The target is a DUF1697 domain-containing protein from Fulvivirga.

Target sequence: MKHVCLLRGVNVSGSNKIKMAELREALESEVDLNNIQTYIQSGNIILDSELNKNEVSIKVHQCIKKSFGFDMPVLTLSQDELKAIKSANPYSDSDIKKQYFVFLFSIPEEEQIKKMNALSYPNEEFTITDSVVYYHPKEGYGKAKLSNNAFENKLKVRATARNLNTLETLIKLAQ

Starting nanobody, numbered sequentially along the chain: QVQLQESGGGLVQPGGSLRLSCAASGTIVSYNDMGWYRQAPGKERELVASITFFGFTRYAESVEGRFTISRDNVKNTLYLQMNSLKPEDTAMYYCRDKTKNSWGQGTQVTVSS

Predicted structure:
């Protein structure tokens, strides 16, 4: 069964540096993880395993901690789950280069959601759910005031963001 | 059209257990954020337990450690396992598809000696 693992915060601003070749080699040494692929430097892993997604997340997390010393959150998804997230995007009619998905590692408190929805960001749209913040920076990510760190700080949860092109590529690779 | 059908409620003595089920059609439980809510007479409806699309869970403080939310993707069914039940747990229990903003009609749980 194919799994897609998303890592939080790998190779970001000089932090949590991991070479993708070393990551693949470390994961290939695990008995229950097979056919390891990575996509770009942001911690997107495609692998085969008969383990369930929680077990995969634990095994990948433990492997990274042992091999690289990082206590890195791991989110594991199937191809069908990625497709469902893409289909639920309320901004799917917007510019394809301006669609982002902020995957949440825990459920934000209602108070934090309410506070964030009350803030004014005239050039940015977002929709907060328990699992994903769907994000549309109307002027592009480079000009945006919000970021993965901003969503984490305001919602008080850990998160990892991916753009639409990455999501579509991961869906293709998880066939 | 989303349809949510709760079952498994009933009368139980304090300390007992019940398992609530929510059978779904017109939606896929494993692709949605789901929740169990309850409403006691004269009170507002409150969240009891949530499970995200990714399988992460959150519980009301009053039920944490006693209740477990889960789902069965093959049966397209959401569950609430309720252990160590107390009279304060007496309420109508509702299943909700939070992604589709759809509610079931509820199942009554009554905890009394």
């Amino acid at each position: 069964m194919k799994h897609v693992c998303l890592l939080r915060g790998v190779n970001v601003s000089g932090s949590n540096k991991i070479k993708m070749a070393e990551l693949r080699e470390a994961l290939e040494s695990e008995v229950d993880l097979n056919n390891i692929q990575t996509y770009i430097q942001s911690g997107n892993i495609i692998l085969d395993s008969e383990l369930n997604k929680n077990e995969v997340s634990i095994k990948v997390h433990q492997c990274i901690k042992k091999s690289f010393g990082f206590d890195m959150p791991v989110l594991t998804l199937s191809q069908d789950e990625l497709k469902a997230i893409k289909s639920a995007n309320p901004y799917s009619d917007s510019d394809i280069k301006k669609q982002y998905f902020v995957f949440l590692f825990s459920i934000p408190e209602e108070e934090q959601i309410k506070k964030m929805n009350a803030l004014s960001y005239p050039n940015e749209e977002f929709t907060i759910t328990d699992s994903v913040v769907y994000y549309h920076p109307k002027e592009g990510y480079g000009k945006a005031k919000l970021s993965n760190n901003a969503f984490e700080n305001k919602l008080k949860v850990r998160a990892t963001a991916r753009n639409l092109n990455t999501l579509e590529t991961l869906i293709k690779l998880a066939q | 059209q989303v349809q949510l059908q709760e079952s498994g409620g009933g009368l139980v003595q304090p300390g007992g257990s019940l398992r609530l089920s929510c059978a779904a059609s017109g939606t896929i439980v494993s692709y949605n954020d789901m929740g169990w809510y309850r409403q006691a007479p004269g009170k507002e409806r409150e969240l009891v337990a949530s499970i995200t699309f990714f399988g992460f869970t959150r519980y009301a403080e009053s039920v944490e450690g006693r209740f477990t939310i889960s789902r069965d993707n093959v049966k397209n069914t959401l569950y609430l396992q309720m252990n160590s039940l107390k009279p304060e747990d007496t309420a109508m229990y509702y299943c909700r598809d939070k992604t589709k903003n759809s509610w079931g009609q509820g199942t009554q749980v009554t905890v009394s000696s």

All structures and binding outcomes here were predicted by a computational model, and none was measured in an experiment.

## Round 1: D33F, T52K, R58Y

With D33F in CDR1 and T52K and R58Y in CDR2, the nanobody came out far behind the starting design in the prediction. Its Asp33 had hydrogen-bonded to the target's Asp130 and Ser131, while Thr52 rested against Ile107 and Asp130. Arg58 had formed a salt bridge with the target's Glu109 and a hydrogen bond to the backbone of Ile107.

The variant could not be placed reliably on the target. Disrupting those polar contacts probably hurt, but no single mutation could be blamed.

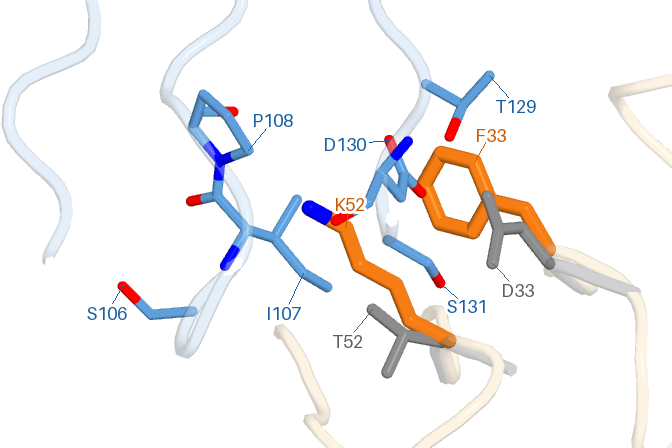
D33F and T52K laid onto the earlier pose near the target's Ile107, Asp130 and Ser131, with old side chains gray, new ones orange and target residues blue. In every panel, a dashed line is a polar contact in that particular model; a bond that most other predictions lack is treated as absent in the text.

## Round 2: F53D, T57R, R58Y

The CDR2 mutations F53D, T57R and R58Y also fell far behind in the prediction, with no dependable pose. The binder's Phe53 had lain against the target's Glu81, Ala84 and Ile85, whereas Thr57 only grazed Ile107. Aspartate would swap a hydrophobic ring for a negative charge beside Glu81, and tyrosine could not keep the salt bridge to Glu109. Either might have contributed.

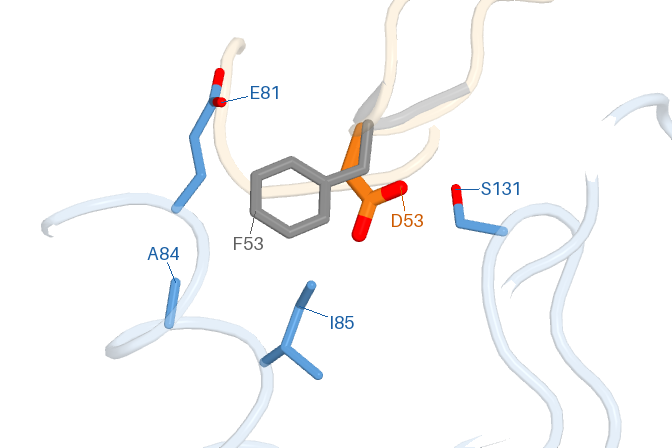
F53D laid onto the earlier pose beside the target's Glu81, Ala84, Ile85 and Ser131.

## Round 3: Y31K, R58Y, K98G

Combining Y31K in CDR1, R58Y in CDR2 and K98G in CDR3 put the design far behind in the prediction, and its position was again uncertain. The binder's Tyr31 had packed against the target's Glu81 and Ala84, and Lys98 had paired with Asp130. This variant gave up the charges behind the salt bridges to both Asp130 and Glu109, a plausible cause. R58Y was common to all the variants so far, but its own effect was not isolated.

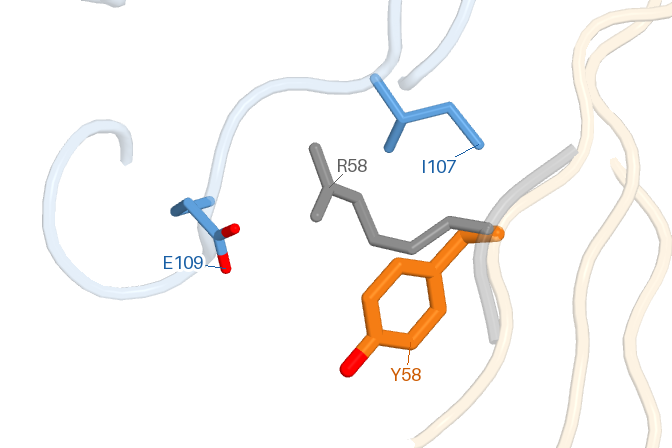
R58Y laid onto the earlier pose next to the target's Ile107 and Glu109.

## Round 4: D33K

D33K alone came out far behind in the prediction. The binder's Asp33 sat close to the target's Asp130, so reversing its charge might have been expected to relieve repulsion. Instead, the model found no convincing pose. The short aspartate's hydrogen bonds, to Ser131 and to the backbone of Asp130 and Ser131, probably outweighed the repulsion, and the binder's Lys98 already offered Asp130 a positive partner. The starting design remained the running best.

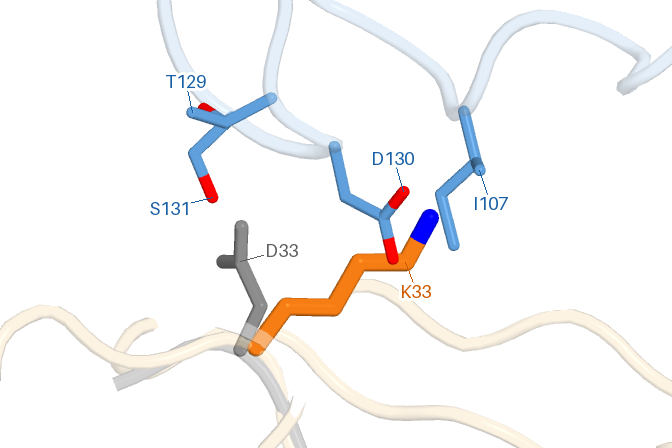
D33K laid onto the earlier pose among the target's Ile107, Thr129, Asp130 and Ser131.

## Round 5: Y31F

Y31F came out ahead in the prediction and became the running best. Removing the hydroxyl left the CDR1 ring against the target's Glu81, though it no longer packed on Ala84. No new contact appeared that would explain the gain.

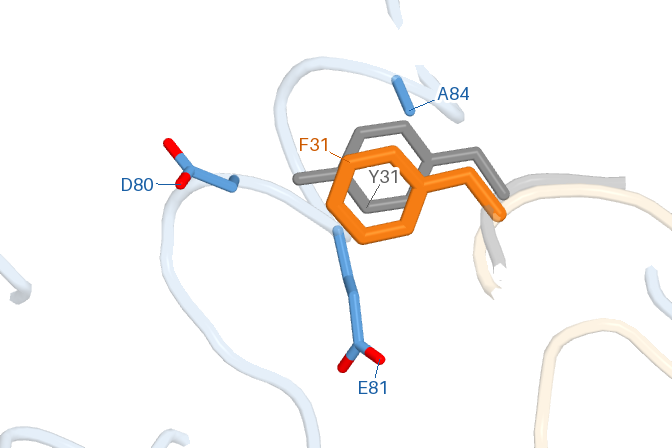
Y31F beside the target's Asp80, Glu81 and Ala84.

## Round 6: V29I, S30R, R58K

Adding V29I and S30R in CDR1 and R58K in CDR2 moved the design ahead in the prediction, and all three were carried forward. The binder's Lys58 kept the salt bridge to Glu109 and the packing on Ile107, while its hydrogen bond shifted from the backbone of Ile107 to that of Pro108. Position 29 made no lasting contact before or after. Arg30, unlike the serine it replaced, brushed the target's Ser78, Asp80 and Glu81, an acidic patch that may suit a positive charge.

Elsewhere, the binder's Phe54 gained a backbone hydrogen bond to the target's Lys53, and the framework's Arg71 was no longer near that like charge. The credit could not be divided among the mutations.

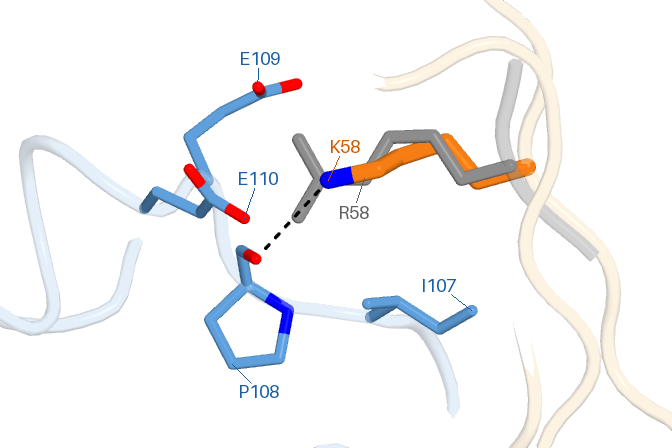
R58K alongside the target's Ile107, Pro108, Glu109 and Glu110.

## Round 7: F56W

In the prediction, F56W landed behind the running best. The binder's Phe56, in CDR2, had packed on the target's Leu75 and Phe105. Tryptophan kept both and also reached Ser106, so lost contacts were not the explanation. Its larger double ring may have fitted this hydrophobic surface less comfortably.

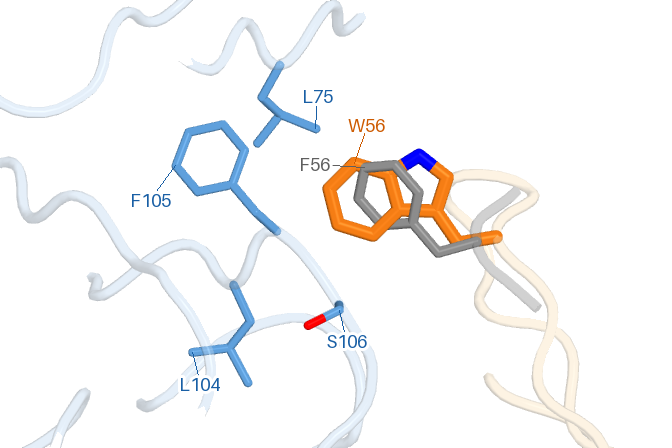
F56W against the target's Leu75, Leu104, Phe105 and Ser106.

## Round 8: T52S

T52S came out far ahead in the prediction and took over as the running best. The binder's Thr52 had been touching the target's Ile107, Asp130 and Ser131, and serine, a methyl group smaller, kept Ile107 and Asp130.

Its neighbor Phe53 gained packing on Ala84 and a backbone hydrogen bond to Ser131, while the framework's Leu47 met the target's Glu110. Phe54 lost its backbone bond to the target's Lys53. Trimming the methyl may have let CDR2 settle more snugly.

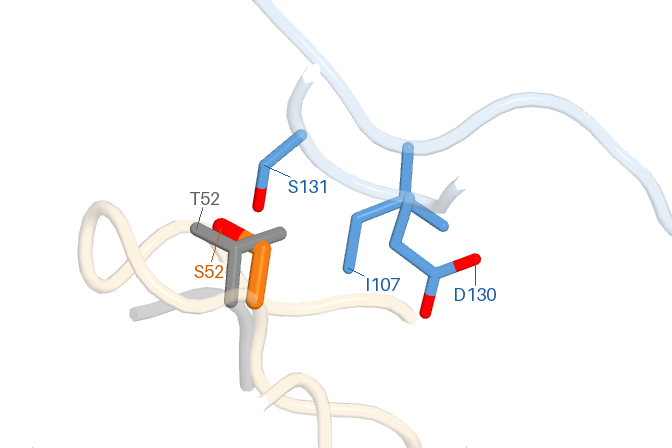
T52S near the target's Ile107, Asp130 and Ser131.

## Round 9: R30S, F53P, F56I

Together, R30S, F53P and F56I finished far behind the running best in the prediction. The binder's Pro53 touched Ser131 and made a backbone hydrogen bond to the target's Lys53, but lost the ring's packing on Glu81, Ala84 and Ile85. Ile56 held on to Phe105 and Ser106 but not Leu75, and Ser30 only skimmed Glu81.

The binder's Ser52 also came away from Ile107 and Asp130, and Leu47 from Glu110. Removing both aromatic rings probably loosened the fit, and proline may have reshaped the loop.

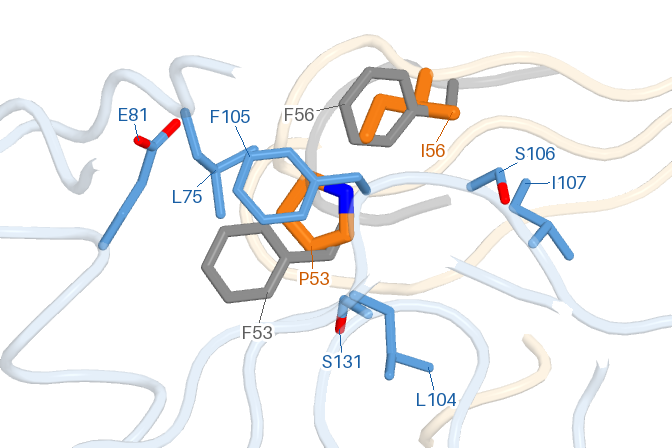
F56I and F53P with target residues including Leu75, Glu81, Phe105 and Ser131.

## Round 10: F56Y

F56Y came out about level in the prediction and was not kept. Tyrosine covered the target's Leu75, Phe105 and Ser106, just as phenylalanine did in the running best, and the binder's Arg30 picked up a hydrogen bond to Ser78. Position 56 apparently had room for a hydroxyl, although tryptophan had fared worse on an earlier design.

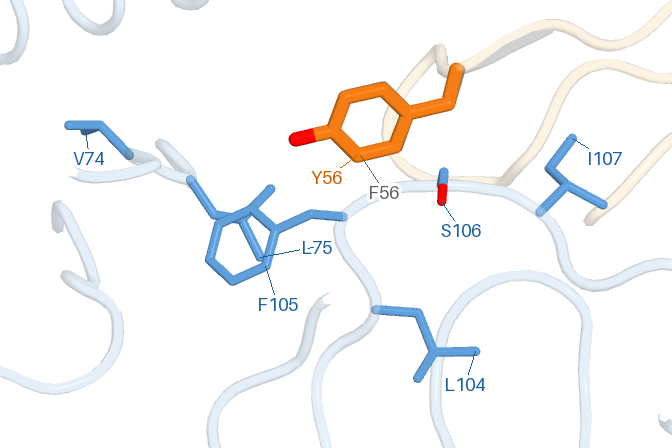
F56Y near the target's Leu75, Phe105, Ser106 and Ile107.

## Round 11: F31N

The prediction put F31N roughly even with the running best, which stayed in place. The binder's Phe31 had by now been packing on the target's Asp80, Glu81 and Ala84, whereas asparagine made no consistent contact. Phe54 regained its backbone bond to the target's Lys53. Either that compensated, or the ring at position 31 was contributing little.

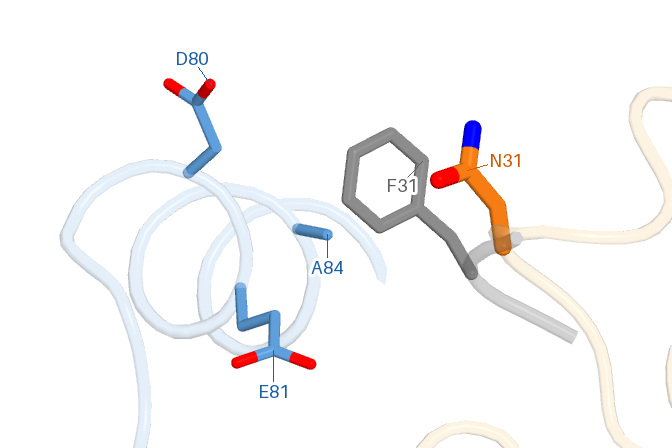
F31N beside the target's Asp80, Glu81 and Ala84.

## Round 12: I51K

I51K, in CDR2, came out neither clearly ahead nor behind in the prediction and was set aside. Both side chains only grazed the target's Ile107, which probably explains why a new charge mattered so little. Nearby, the binder's Phe53 added contact with Ser131, Phe56 reached Ile107, and Phe54 made its backbone bond to the target's Lys53, all without a net gain.

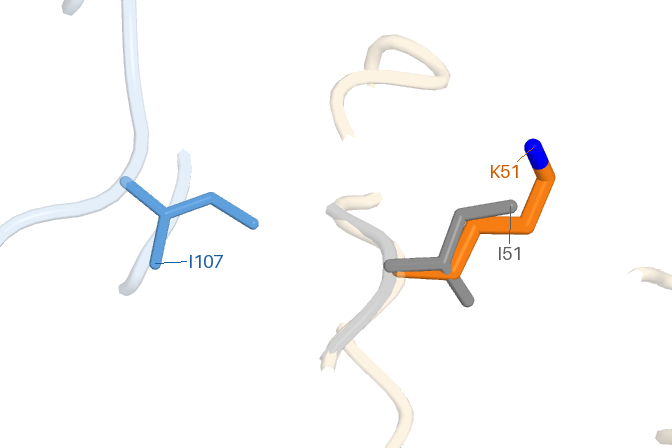
I51K next to the target's Ile107.

## Round 13: R30Y, F53H, F56I

A variant carrying R30Y, F53H and F56I dropped far behind in the prediction and had no trustworthy pose. It put a smaller, more polar ring where the binder's Phe53 had met Ala84 and Ile85, removed the ring lying on Leu75 and Phe105, and took away the positive charge near Asp80 and Glu81. As in round 9, weaker hydrophobic packing was a likely cause, though the individual effects were unknown.

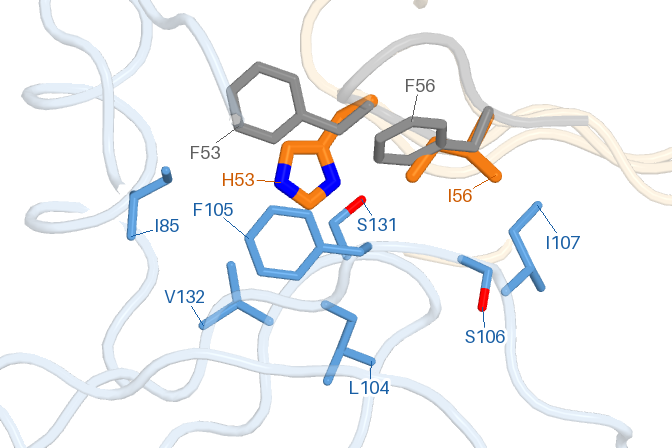
F53H and F56I laid onto the earlier pose near the target's Ile85, Phe105, Ser106 and Ser131.

## Round 14: F53Y

On its own, F53Y came out behind in the prediction. Tyrosine kept the packing on the target's Glu81 and Ile85 and the backbone bond to Ser131. It added contact with Ser131 and a hydrogen bond to the backbone of Glu81, but lost Ala84. Accommodating the hydroxyl may have shifted the ring on this helix, at a cost the new bond did not repay.

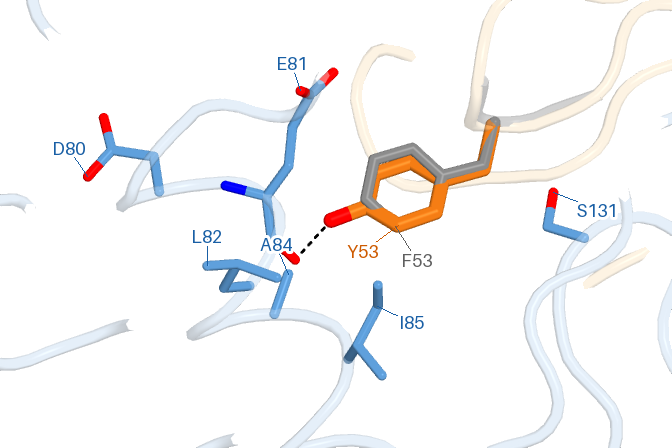
F53Y among the target's Glu81, Ala84, Ile85 and Ser131.

## Round 15: F53K

F53K likewise trailed the running best in the prediction. The new lysine formed no salt bridge with the target's Glu81 and lost the packing on both Glu81 and Ala84. It touched Ile85 and Ser131, hydrogen-bonded to Ser131, and made a backbone bond to the target's own Lys53.

The binder's Ser52 gained contact with Ser131, while the framework's Tyr37 lost a hydrogen bond to Glu110. As with tyrosine, polar contacts seemed a poor substitute for phenylalanine's nonpolar fit.

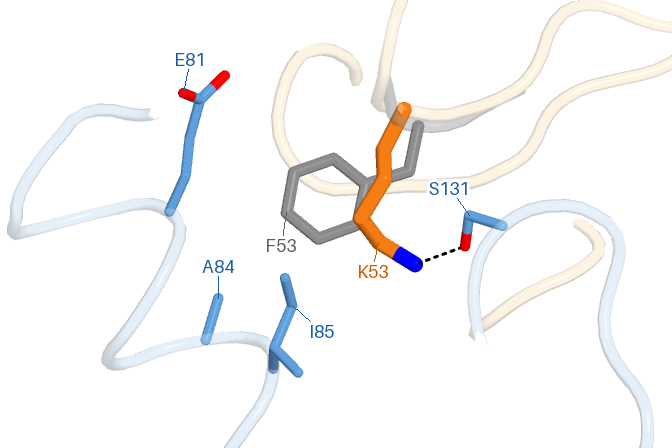
F53K beside the target's Glu81, Ala84, Ile85 and Ser131.

## Round 16: F31Y

F31Y, which restored the original residue, came out about level in the prediction and was not adopted. Tyrosine packed on the target's Glu81 and Ala84 but not Asp80, and the binder's Phe53 added contact with Ser131. Phenylalanine's advantage in round 5 may therefore have depended on the rest of that earlier design.

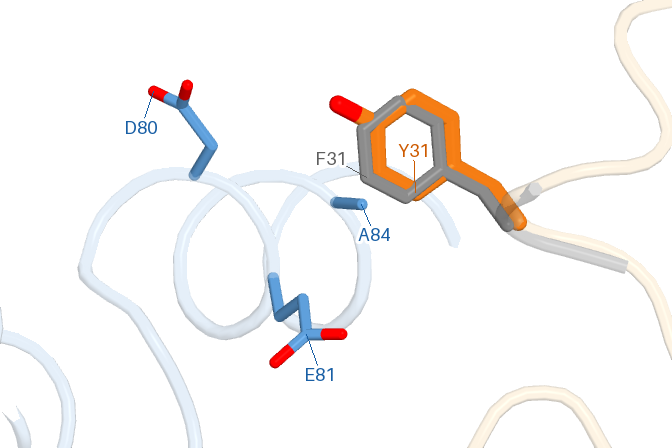
F31Y near the target's Asp80, Glu81 and Ala84.

## The final design

The overall best was the design from round 8, carrying V29I, S30R, Y31F, T52S and R58K. It came out far ahead of the start in the prediction, with a confidently modelled interface.

Final sequence: QVQLQESGGGLVQPGGSLRLSCAASGTIIRFNDMGWYRQAPGKERELVASISFFGFTKYAESVEGRFTISRDNVKNTLYLQMNSLKPEDTAMYYCRDKTKNSWGQGTQVTVSS

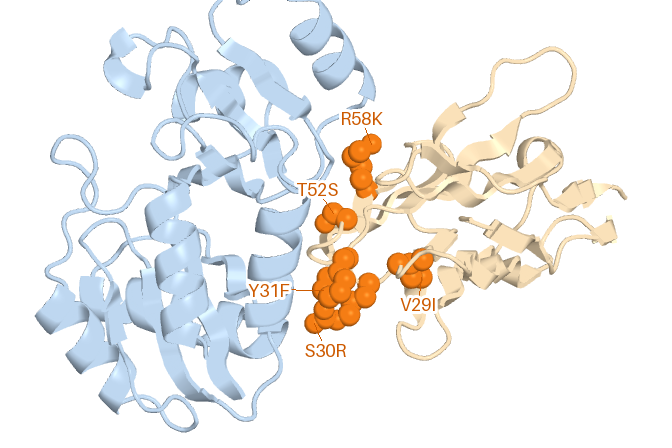
The final complex, with the target pale blue, the binder pale orange and the side chains that differ from the start shown as orange spheres.

## What this target wants

The predictions favor aromatic CDR2 side chains on the target's hydrophobic surface. Phenylalanine did best at binder position 53, against Glu81, Ala84 and Ile85. Phe54, never mutated, lay among Leu75, Leu77, Ile85, Phe103, Ser131 and Val132. Position 56, on Leu75, Phe105 and Ser106, accepted phenylalanine or tyrosine.

Near the target's Asp130 and Ser131, they favor a small serine at position 52 and the hydrogen-bonding Asp33. The final design also paired Lys98 with Asp130 and Lys58 with Glu109, though neither charge was tested alone, and its framework Tyr37 and Leu47 met Glu110. Positions 31 and 51 tolerated the substitutions tried on that design.

The predictions argue against tyrosine or lysine at 53, tryptophan at 56, lysine at 33, and combinations that remove the salt bridges or CDR2 rings. A nearby acidic target residue was not reason enough to add a positive charge, and an extra hydrogen bond did not ensure stronger predicted binding.